# Reading substitutions in a minibinder for 7-cyano-7-deazaguanine synthase

The starting design is a helical, 66-residue minibinder that rests its third and fourth helices against 7-cyano-7-deazaguanine synthase from Hyphomonas. All structures and binding effects here are computed, and none has been measured.

Target sequence: MTADDSIETVVLVSGGIDSAACAAMYANNGGSTTGVFVDYGHPAAIEEFASAEKVCAALGIPLLKTSFSTDRITGPGEIVGRNALLIWSAVFASGIKKGVIAIGVHAGTTYYDCSSTFITRMDNMLAESTNGLVRISAPFVNASKSEVFSYLQRSKVEASLTYSCESGSKEPCGICASCQDRTKLGLR

Starting binder: MTLRELYEKVEAKKDLPDAKEKAAEIFKKFLEEAGGSLGTFAFVLARSLAQDEANKFVFFVILLLQ

Structure prediction before any mutation:
């Protein structure tokens, strides 16, 4: 079987709990899995990438980094269009010809780009662009945060390897929505 | 049996005694026939089912196999 015939799995890895759980799900269940980290100039990029490296190393999968620069300074909270940017960046950076782009969005977030509707529309665009050969998988899209975390715990990837602070500080700020979510899960 | 029929059959019986073990056995065999790759399974589902159904099925299978 040549590489041209194989089904590839590309997982968006951002260093947080959700992406780590998604990566573990695919990496621990056979096949070829590659992580992609996208640095779009956001404050947390350095700490997130360091975490993504640790997660991918723990899973024994390669990690690709792609980045682009912008003069825009982003803050915490919703960034319109972020997951669309991430998905297409993963397609470009990985060179995937046949398989799935996996993303760890879940139902606990009210942003449009975390919704089942968004995922369906993005999947349609990828399918049309690739003759049906590249599809999206979002296994957690209807799952709660606690369900995602429970899966991570059983996956043997230590939650201490993950980073979620939206400020990008080396020590988590403790006040952003992501830090509060970690506190609710009993994590630092 | 189609993947949709399999999904519906498992969903209808998930709360019955012994249903989880039986469903896990069926899905494990199906996953093995897909080469043991969840990514391949997810790809096949994405081409066969509606996106939301495919995502639920992938997560369901993983939970059943734990």
């Amino acid at each position: 079987m040549t590489a041209d015939d194989s089904i590839e799995t590309v997982v968006l890895v951002s260093g947080g709990i959700d992406s780590a759980a998604c990566a573990a799900m695919y990496a621990n269940n056979g096949g070829s899995t590659t992580g992609v980290f996208v640095d779009y100039g956001h404050p947390a990029a350095i700490e997130e990438f360091a975490s993504a490296e640790k997660v991918c190393a723990a899973l024994g999968i390669p990690l690709l980094k792609t980045s682009f620069s912008t003069d825009r300074i982003t803050g915490p909270g919703e960034i319109v269009g972020r997951n669309a940017l991430l998905i297409w960046s993963a397609v470009f950076a990985s060179g995937i010809k046949k398989g799935v782009i996996a993303i760890g969005v879940h139902a606990g977030t009210t942003y449009y780009d975390c919704s089942s509707t968004f995922i369906t529309r993005m999947d349609n665009m990828l399918a049309e662009s690739t003759n049906g050969l590249v599809r999206i998988s979002a296994p957690f899209v209807n799952a709660s945060k606690s369900e995602v975390f429970s899966y991570l715990q059983r996956s043997k990837v230590e939650a201490s390897l993950t980073y979620s602070c939206e400020s990008g500080s080396k020590e988590p700020c403790g006040i952003c929505a992501s830090c509060q979510d970690r506190t609710k899960l009993g994590l630092r | 049996m189609t993947l949709r029929e399999l999904y519906e059959k498992v969903e209808a019986k998930k709360d019955l005694p012994d249903a989880k073990e039986k469903a896990a056995e069926i899905f494990k065999k199906f996953l093995e026939e897909a080469g043991g790759s969840l990514g391949t399974f997810a790809f096949v589902l994405a081409r066969s089912l509606a996106q939301d159904e495919a995502n639920k099925f992938v997560f369901f299978v993983i939970l059943l196999l734990q």

In binder helix 3, Leu38 lies against the target's Met25, Tyr26 and Asn29, while Phe43 meets target Ile7, Lys98, Gly99, Val100, Leu133 and Arg135. In helix 4, Gln51 and Asn55 hydrogen-bond to the target backbone, and Phe59 and Ile62 touch target Met25.

Each mutant is built from and compared with the reference, the best design so far. Residues are the binder's unless marked as the target's.

## S37Q and L38T

What follows from S37Q and L38T together? Predicted binding is greatly reduced, and no reliable pose emerges. Loop residue Ser37 touches target Gly30, and Leu38 adds a backbone hydrogen bond with target Asn29 to its packing. Shorter, more polar threonine may cover this patch poorly, though glutamine could also contribute.

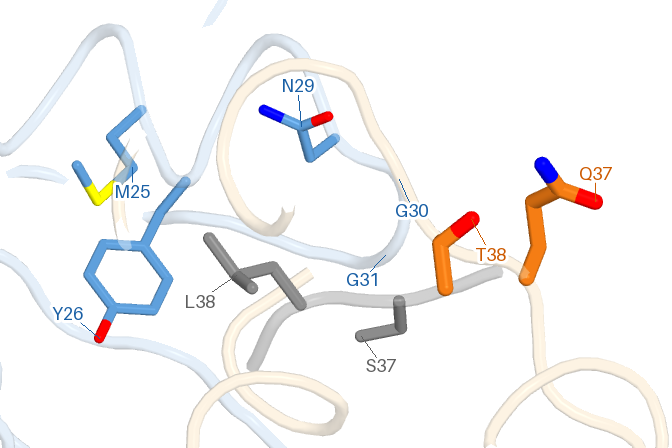
S37Q and L38T overlaid on the reference pose near target Met25, Tyr26 and Asn29, with old side chains gray, new ones orange and target residues blue. The close-ups each come from a single predicted structure, whose polar contacts are dashed; the description keeps to bonds found in a majority of the models.

## F43I, N55Y and Q66W

How do F43I, N55Y and Q66W fare? Computed binding goes down steeply, leaving the placement uncertain. The mutant gives up Phe43's broad ring, Asn55's amide bonded to the target Ala138 backbone, and Gln66's hydrogen bond to target Arg154. Any of these losses could matter.

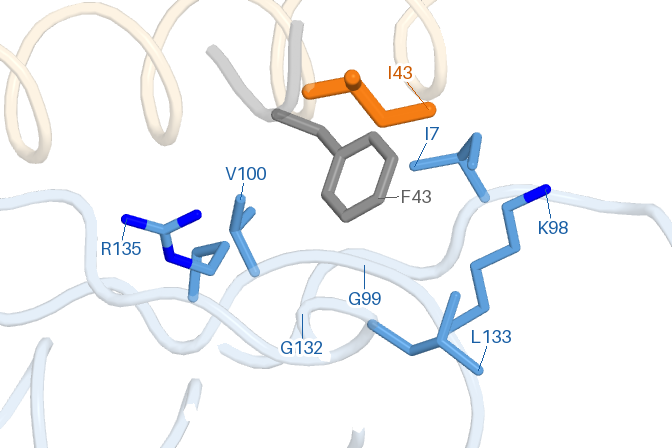
F43I overlaid on the reference pose beside target Ile7, Val100 and Arg135.

## L38Y and V58D

Do L38Y and V58D alter binding? The pair is computed to be highly unfavorable, without a dependable pose. Tyrosine may crowd Leu38's site, while aspartate brings charge where Val58 makes nonpolar contact with target Pro139.

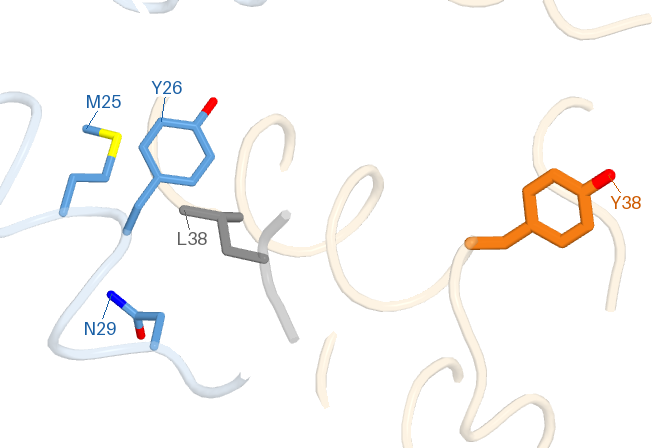
L38Y overlaid on the reference pose near target Met25, Tyr26 and Asn29.

## L31K and A50D

What do L31K and A50D do? Predicted binding is improved, and this mutant becomes the reference. Neither position 31 in helix 2 nor loop position 50 touches the target consistently, before or after, and Phe59 loses contact with target Pro139. The contacts do not explain the gain.

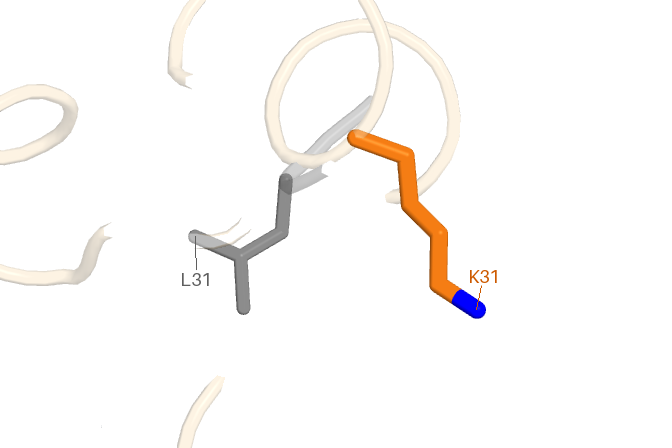
L31K, with no target residue close enough to draw.

## S37N and T40E

What happens with S37N and T40E? This mutant is predicted to bind more weakly. Asn37 rests on target Gly30 and Gly31, which serine only grazes in the reference. Glu40 keeps threonine's contact with target Ile7, but a charge beside that nonpolar side chain may be costly.

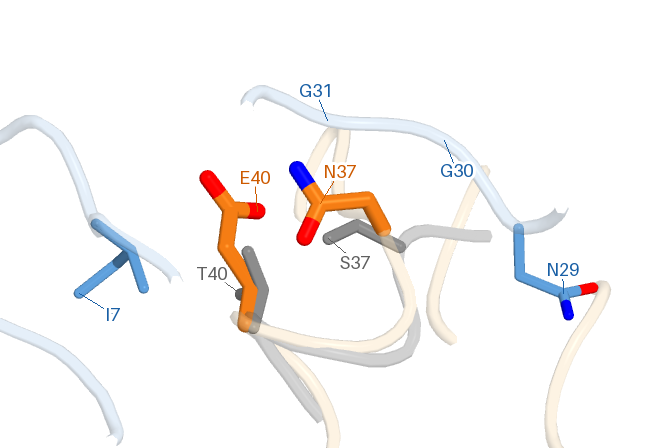
S37N and T40E near target Ile7, Gly30 and Gly31.

## A42N and A46Y

How does helix 3 respond to A42N and A46Y? Computed binding drops sharply. Asn42 gains a hydrogen bond to target Tyr26, and Tyr46 gains one to target Ser137 while keeping the backbone bond to target Arg135. Yet Leu38 loses target Met25 and Tyr26, and Phe43 loses target Arg135. The larger side chains probably displace the helix.

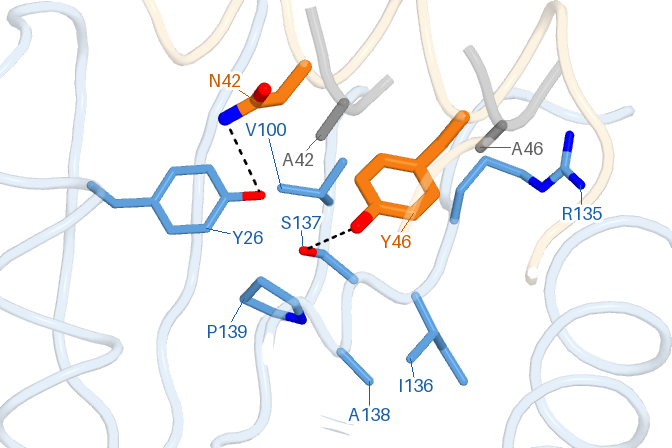
A42N and A46Y near target Tyr26, Arg135 and Ser137.

## T2Y, G36H and D52H

What is the effect of T2Y, G36H and D52H? They are expected to reduce affinity greatly. His52 preserves aspartate's hydrogen bond to target Asn142, position 2 stays clear of the target, and His36 loses glycine's faint contact with target Asn29 and Gly30. These changes explain little, though the loop may need glycine's flexibility.

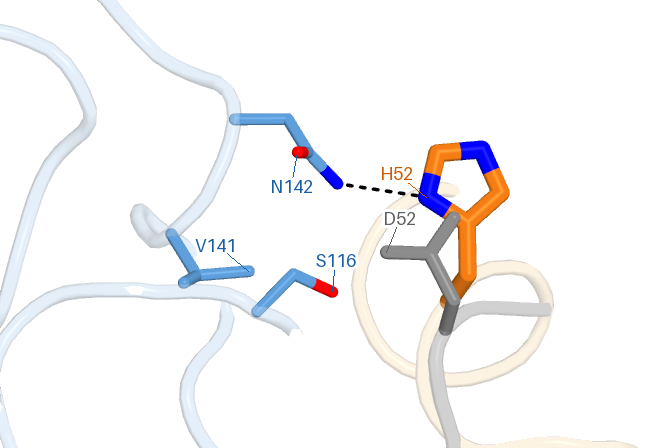
D52H near target Ser116, Val141 and Asn142.

## D52Q and I62E

Where do D52Q and I62E lead? Predicted binding is reduced. Gln52 hydrogen-bonds to target Ser116 in place of Asn142. Glu62 still touches target Met25 and adds hydrogen bonds to target Asn29 and Tyr151, which may not repay the cost of partly burying a charge.

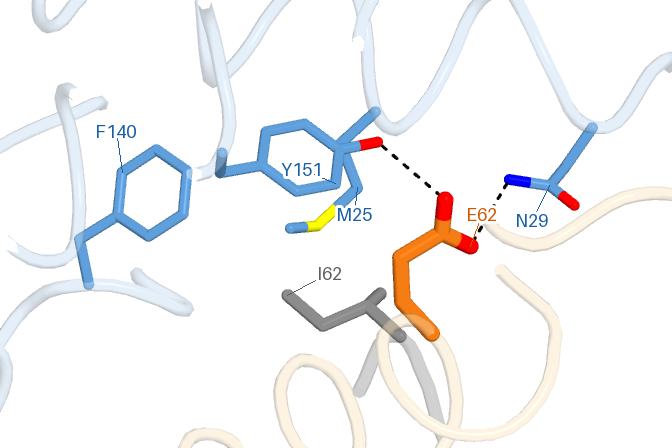
I62E among target Met25, Asn29 and Tyr151.

## L3R and Q51N

Do L3R and Q51N make a difference? Predicted binding is essentially unchanged, so the reference stays. Arg3 in helix 1 only brushes target Asn142. Like glutamine, Asn51 lies against target Ile119, Thr120 and Asp123 and hydrogen-bonds to the target Ile136 backbone, suggesting that either amide fits.

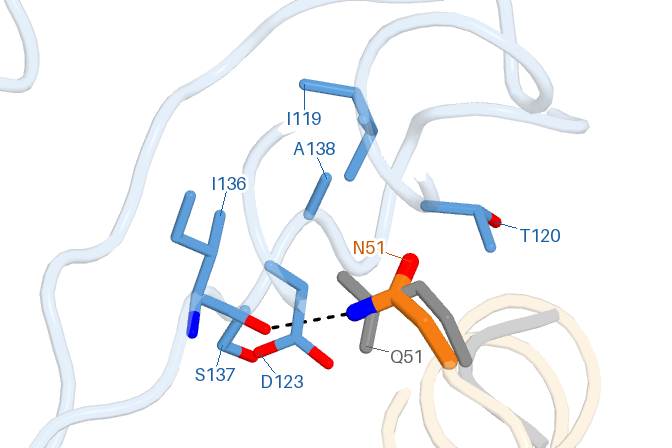
Q51N near target Ile119, Thr120, Asp123 and Ile136.

## F43Y, R47F and L63Q

What comes of F43Y, R47F and L63Q? Computed binding goes up, and all three substitutions enter the reference. Tyr43 keeps phenylalanine's packing and adds a hydrogen bond to the target Gly132 backbone. Phe47 makes only light contact but removes a positive charge beside target Arg135, probably easing repulsion. Position 63 stays off the interface. No substitution can take the credit alone.

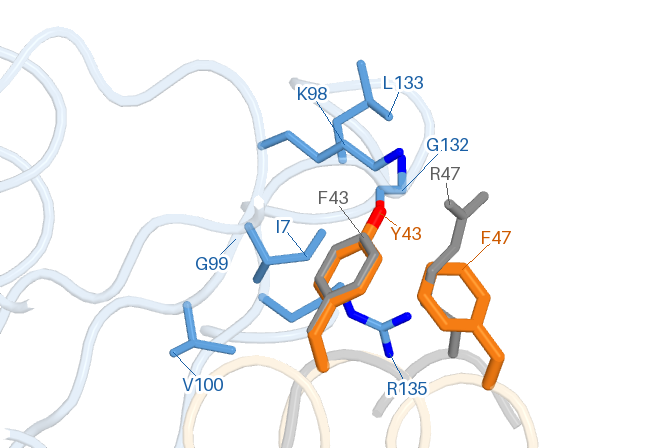
F43Y and R47F near target Val100, Gly132 and Arg135.

## F47L and K56E

How does the F47L, K56E mutant compare? It is computed to be unfavorable. Leu47 skims target Gly132 and Arg135 much as phenylalanine does, while Glu56 loses lysine's slight contact with target Asn142. Such small differences leave the cause unclear.

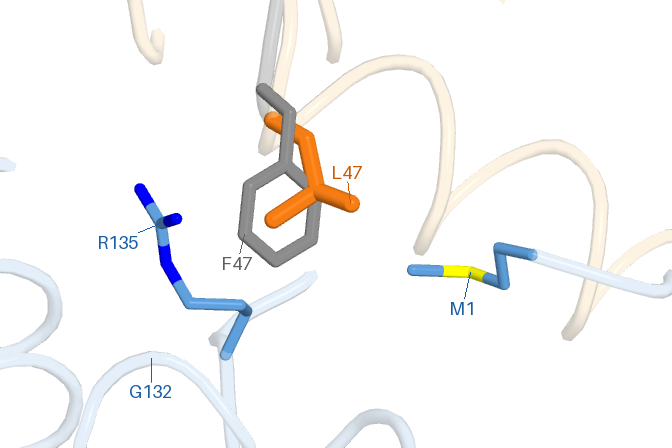
F47L near target Gly132 and Arg135.

## L38Q and F47Y

What do L38Q and F47Y bring? The mutant is predicted to bind far more weakly. Tyr47 gains a hydrogen bond to the target Gly132 backbone, but Gln38 loses leucine's packing on target Met25 and its backbone bond with target Asn29. Loss of that nonpolar anchor is a plausible cause.

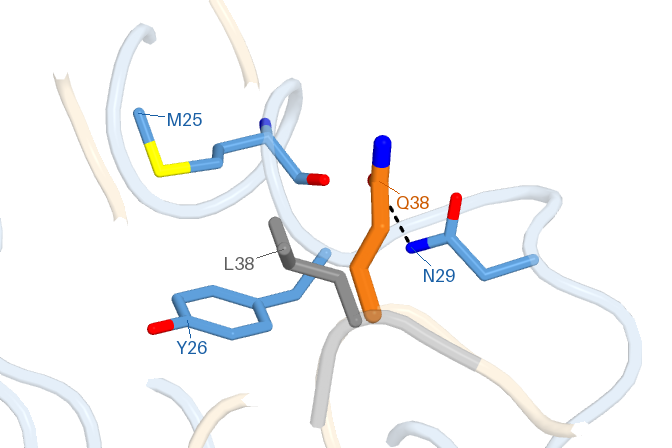
L38Q beside target Met25, Tyr26 and Asn29.

## F47Y and N55Y

And if F47Y is paired with N55Y? Predicted binding is again greatly reduced, now with no trustworthy pose. A bulky ring may not fit where Asn55 nestles against target Ala138 and Val141, although Tyr47 could share the blame.

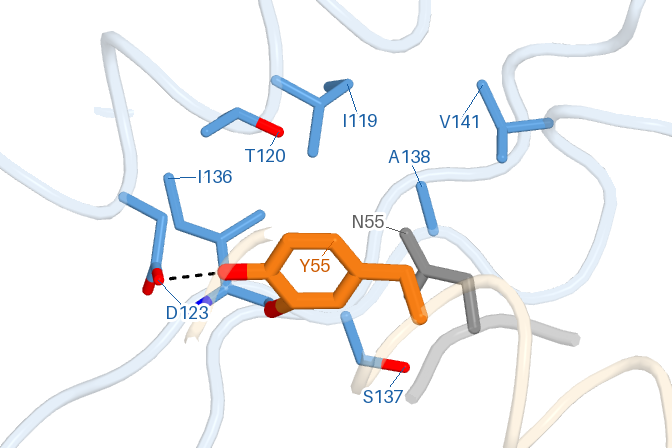
N55Y near target Ile119, Ala138 and Val141.

## S37V, F47V and F59R

What results from S37V, F47V and F59R? Computed binding falls a long way, and the pose is unresolved. The valines replace residues in only light contact. Arginine replaces a ring lying on target Phe140, Ala143 and Glu147, so lost hydrophobic packing may outweigh any attraction to that glutamate.

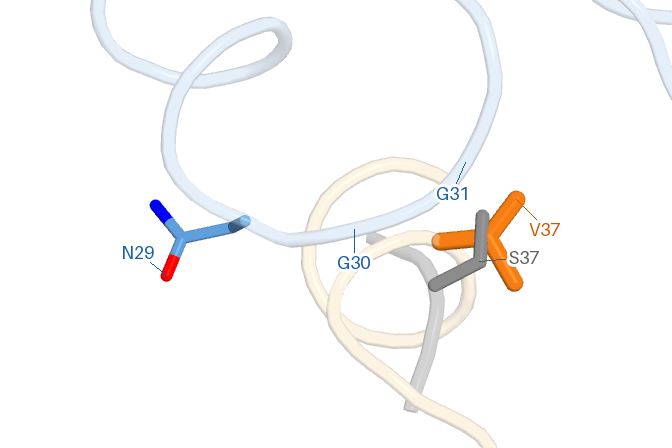
S37V overlaid on the reference pose near target Asn29, Gly30 and Gly31.

## F47Y, D52S and N55R

How do F47Y, D52S and N55R act together? They are expected to reduce affinity severely, and no clear binding mode appears. Serine may fall short of Asp52's partner, target Asn142, and arginine may be too long to reproduce Asn55's bond to target Ala138. Tyr47's share is again unknown.

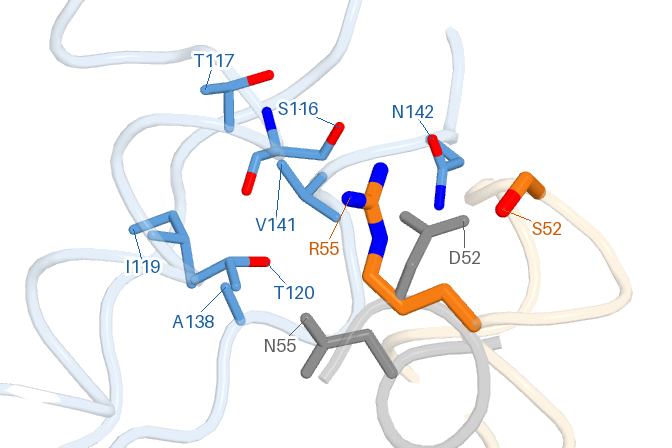
D52S and N55R overlaid on the reference pose near target Ala138, Val141 and Asn142.

## L38H, A42E and Q51R

What about L38H, A42E and Q51R? The combination is computed to be strongly unfavorable, with no settled pose. Histidine makes position 38 more polar, glutamate adds bulk and charge near target Tyr26 and Val100, and arginine may overfill Gln51's site beside target Ile136.

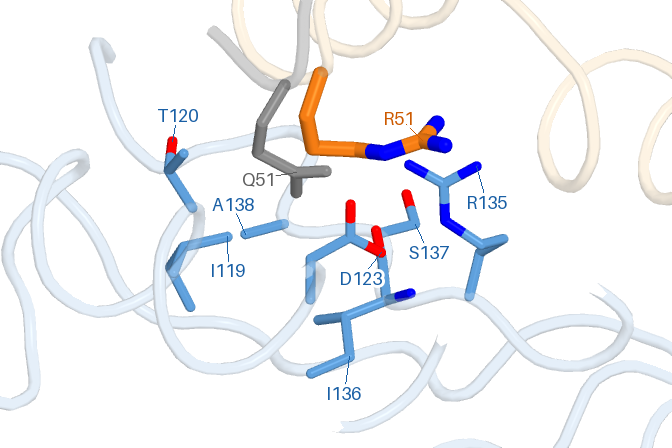
Q51R near target Ile119, Asp123 and Ile136.

## K29E and L64K

Do K29E and L64K affect binding? This mutant is predicted to bind more tightly and becomes the reference. Neither position, in helices 2 and 4, holds a contact with the target. Elsewhere, Leu3 now meets target Ile7 and Lys31 hydrogen-bonds to target Asn29, suggesting an indirect effect on how the binder sits.

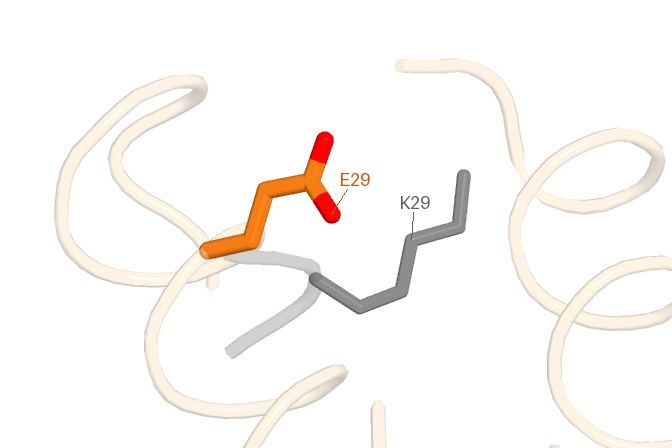
K29E, with the previous binder overlaid on the new pose and no target residue close enough to draw.

## L38P, Q51R and F59Y

What changes with L38P, Q51R and F59Y? Predicted binding is much reduced, and the placement is unreliable. Proline lacks a backbone NH, which may break the bond with target Asn29. Arginine replaces an amide bonded to target Asp123 and Ile136, and tyrosine adds a hydroxyl near target Met25 and Phe140. Their effects cannot be separated.

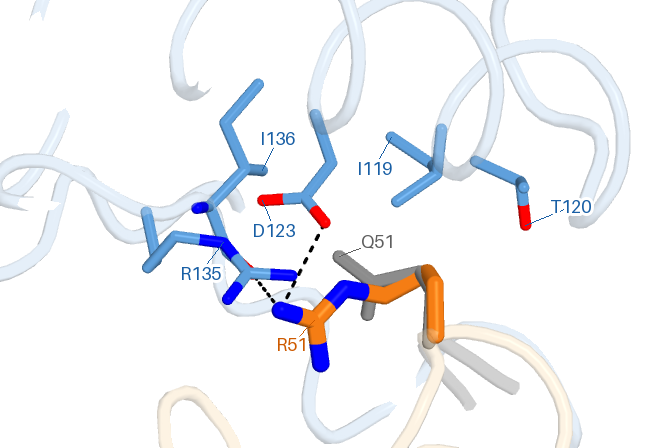
Q51R near target Thr120, Asp123 and Ile136.

## The resulting design

The best design carries K29E, L31K, F43Y, R47F, A50D, L63Q and L64K. It is predicted to bind far more tightly than the start, with a confidently modelled interface.

Final binder: MTLRELYEKVEAKKDLPDAKEKAAEIFKEFKEEAGGSLGTFAYVLAFSLDQDEANKFVFFVIQKLQ

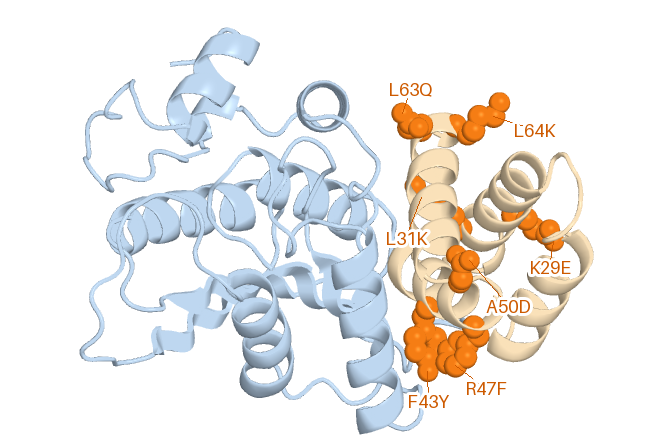
The final complex, with the target pale blue, the binder pale orange and side chains that differ from the start as orange spheres.

## What this target wants

Every mutant combines substitutions, so these preferences are inferences. In helix 3, the predictions favor leucine at 38 against target Met25 and Tyr26, and an aromatic ring at 43, where tyrosine also reaches the target Gly132 backbone. They favor small residues at 42 and 46, and phenylalanine over arginine at 47, beside target Arg135.

In helix 4, they favor amides at 51 and 55 for the backbone of target Ile136 and Ala138, aspartate at 52 for target Asn142, and nonpolar Val58, Phe59 and Ile62 over the patch around target Met25, Pro139 and Phe140. Charged or polar residues at the outlying positions 29, 31, 50, 63 and 64 accompany the predicted gains.

The predictions argue against charge on nonpolar contacts, bulk at 42, 46 or 55, and arginine at 51. New hydrogen bonds do not appear to make up for losing Leu38's packing.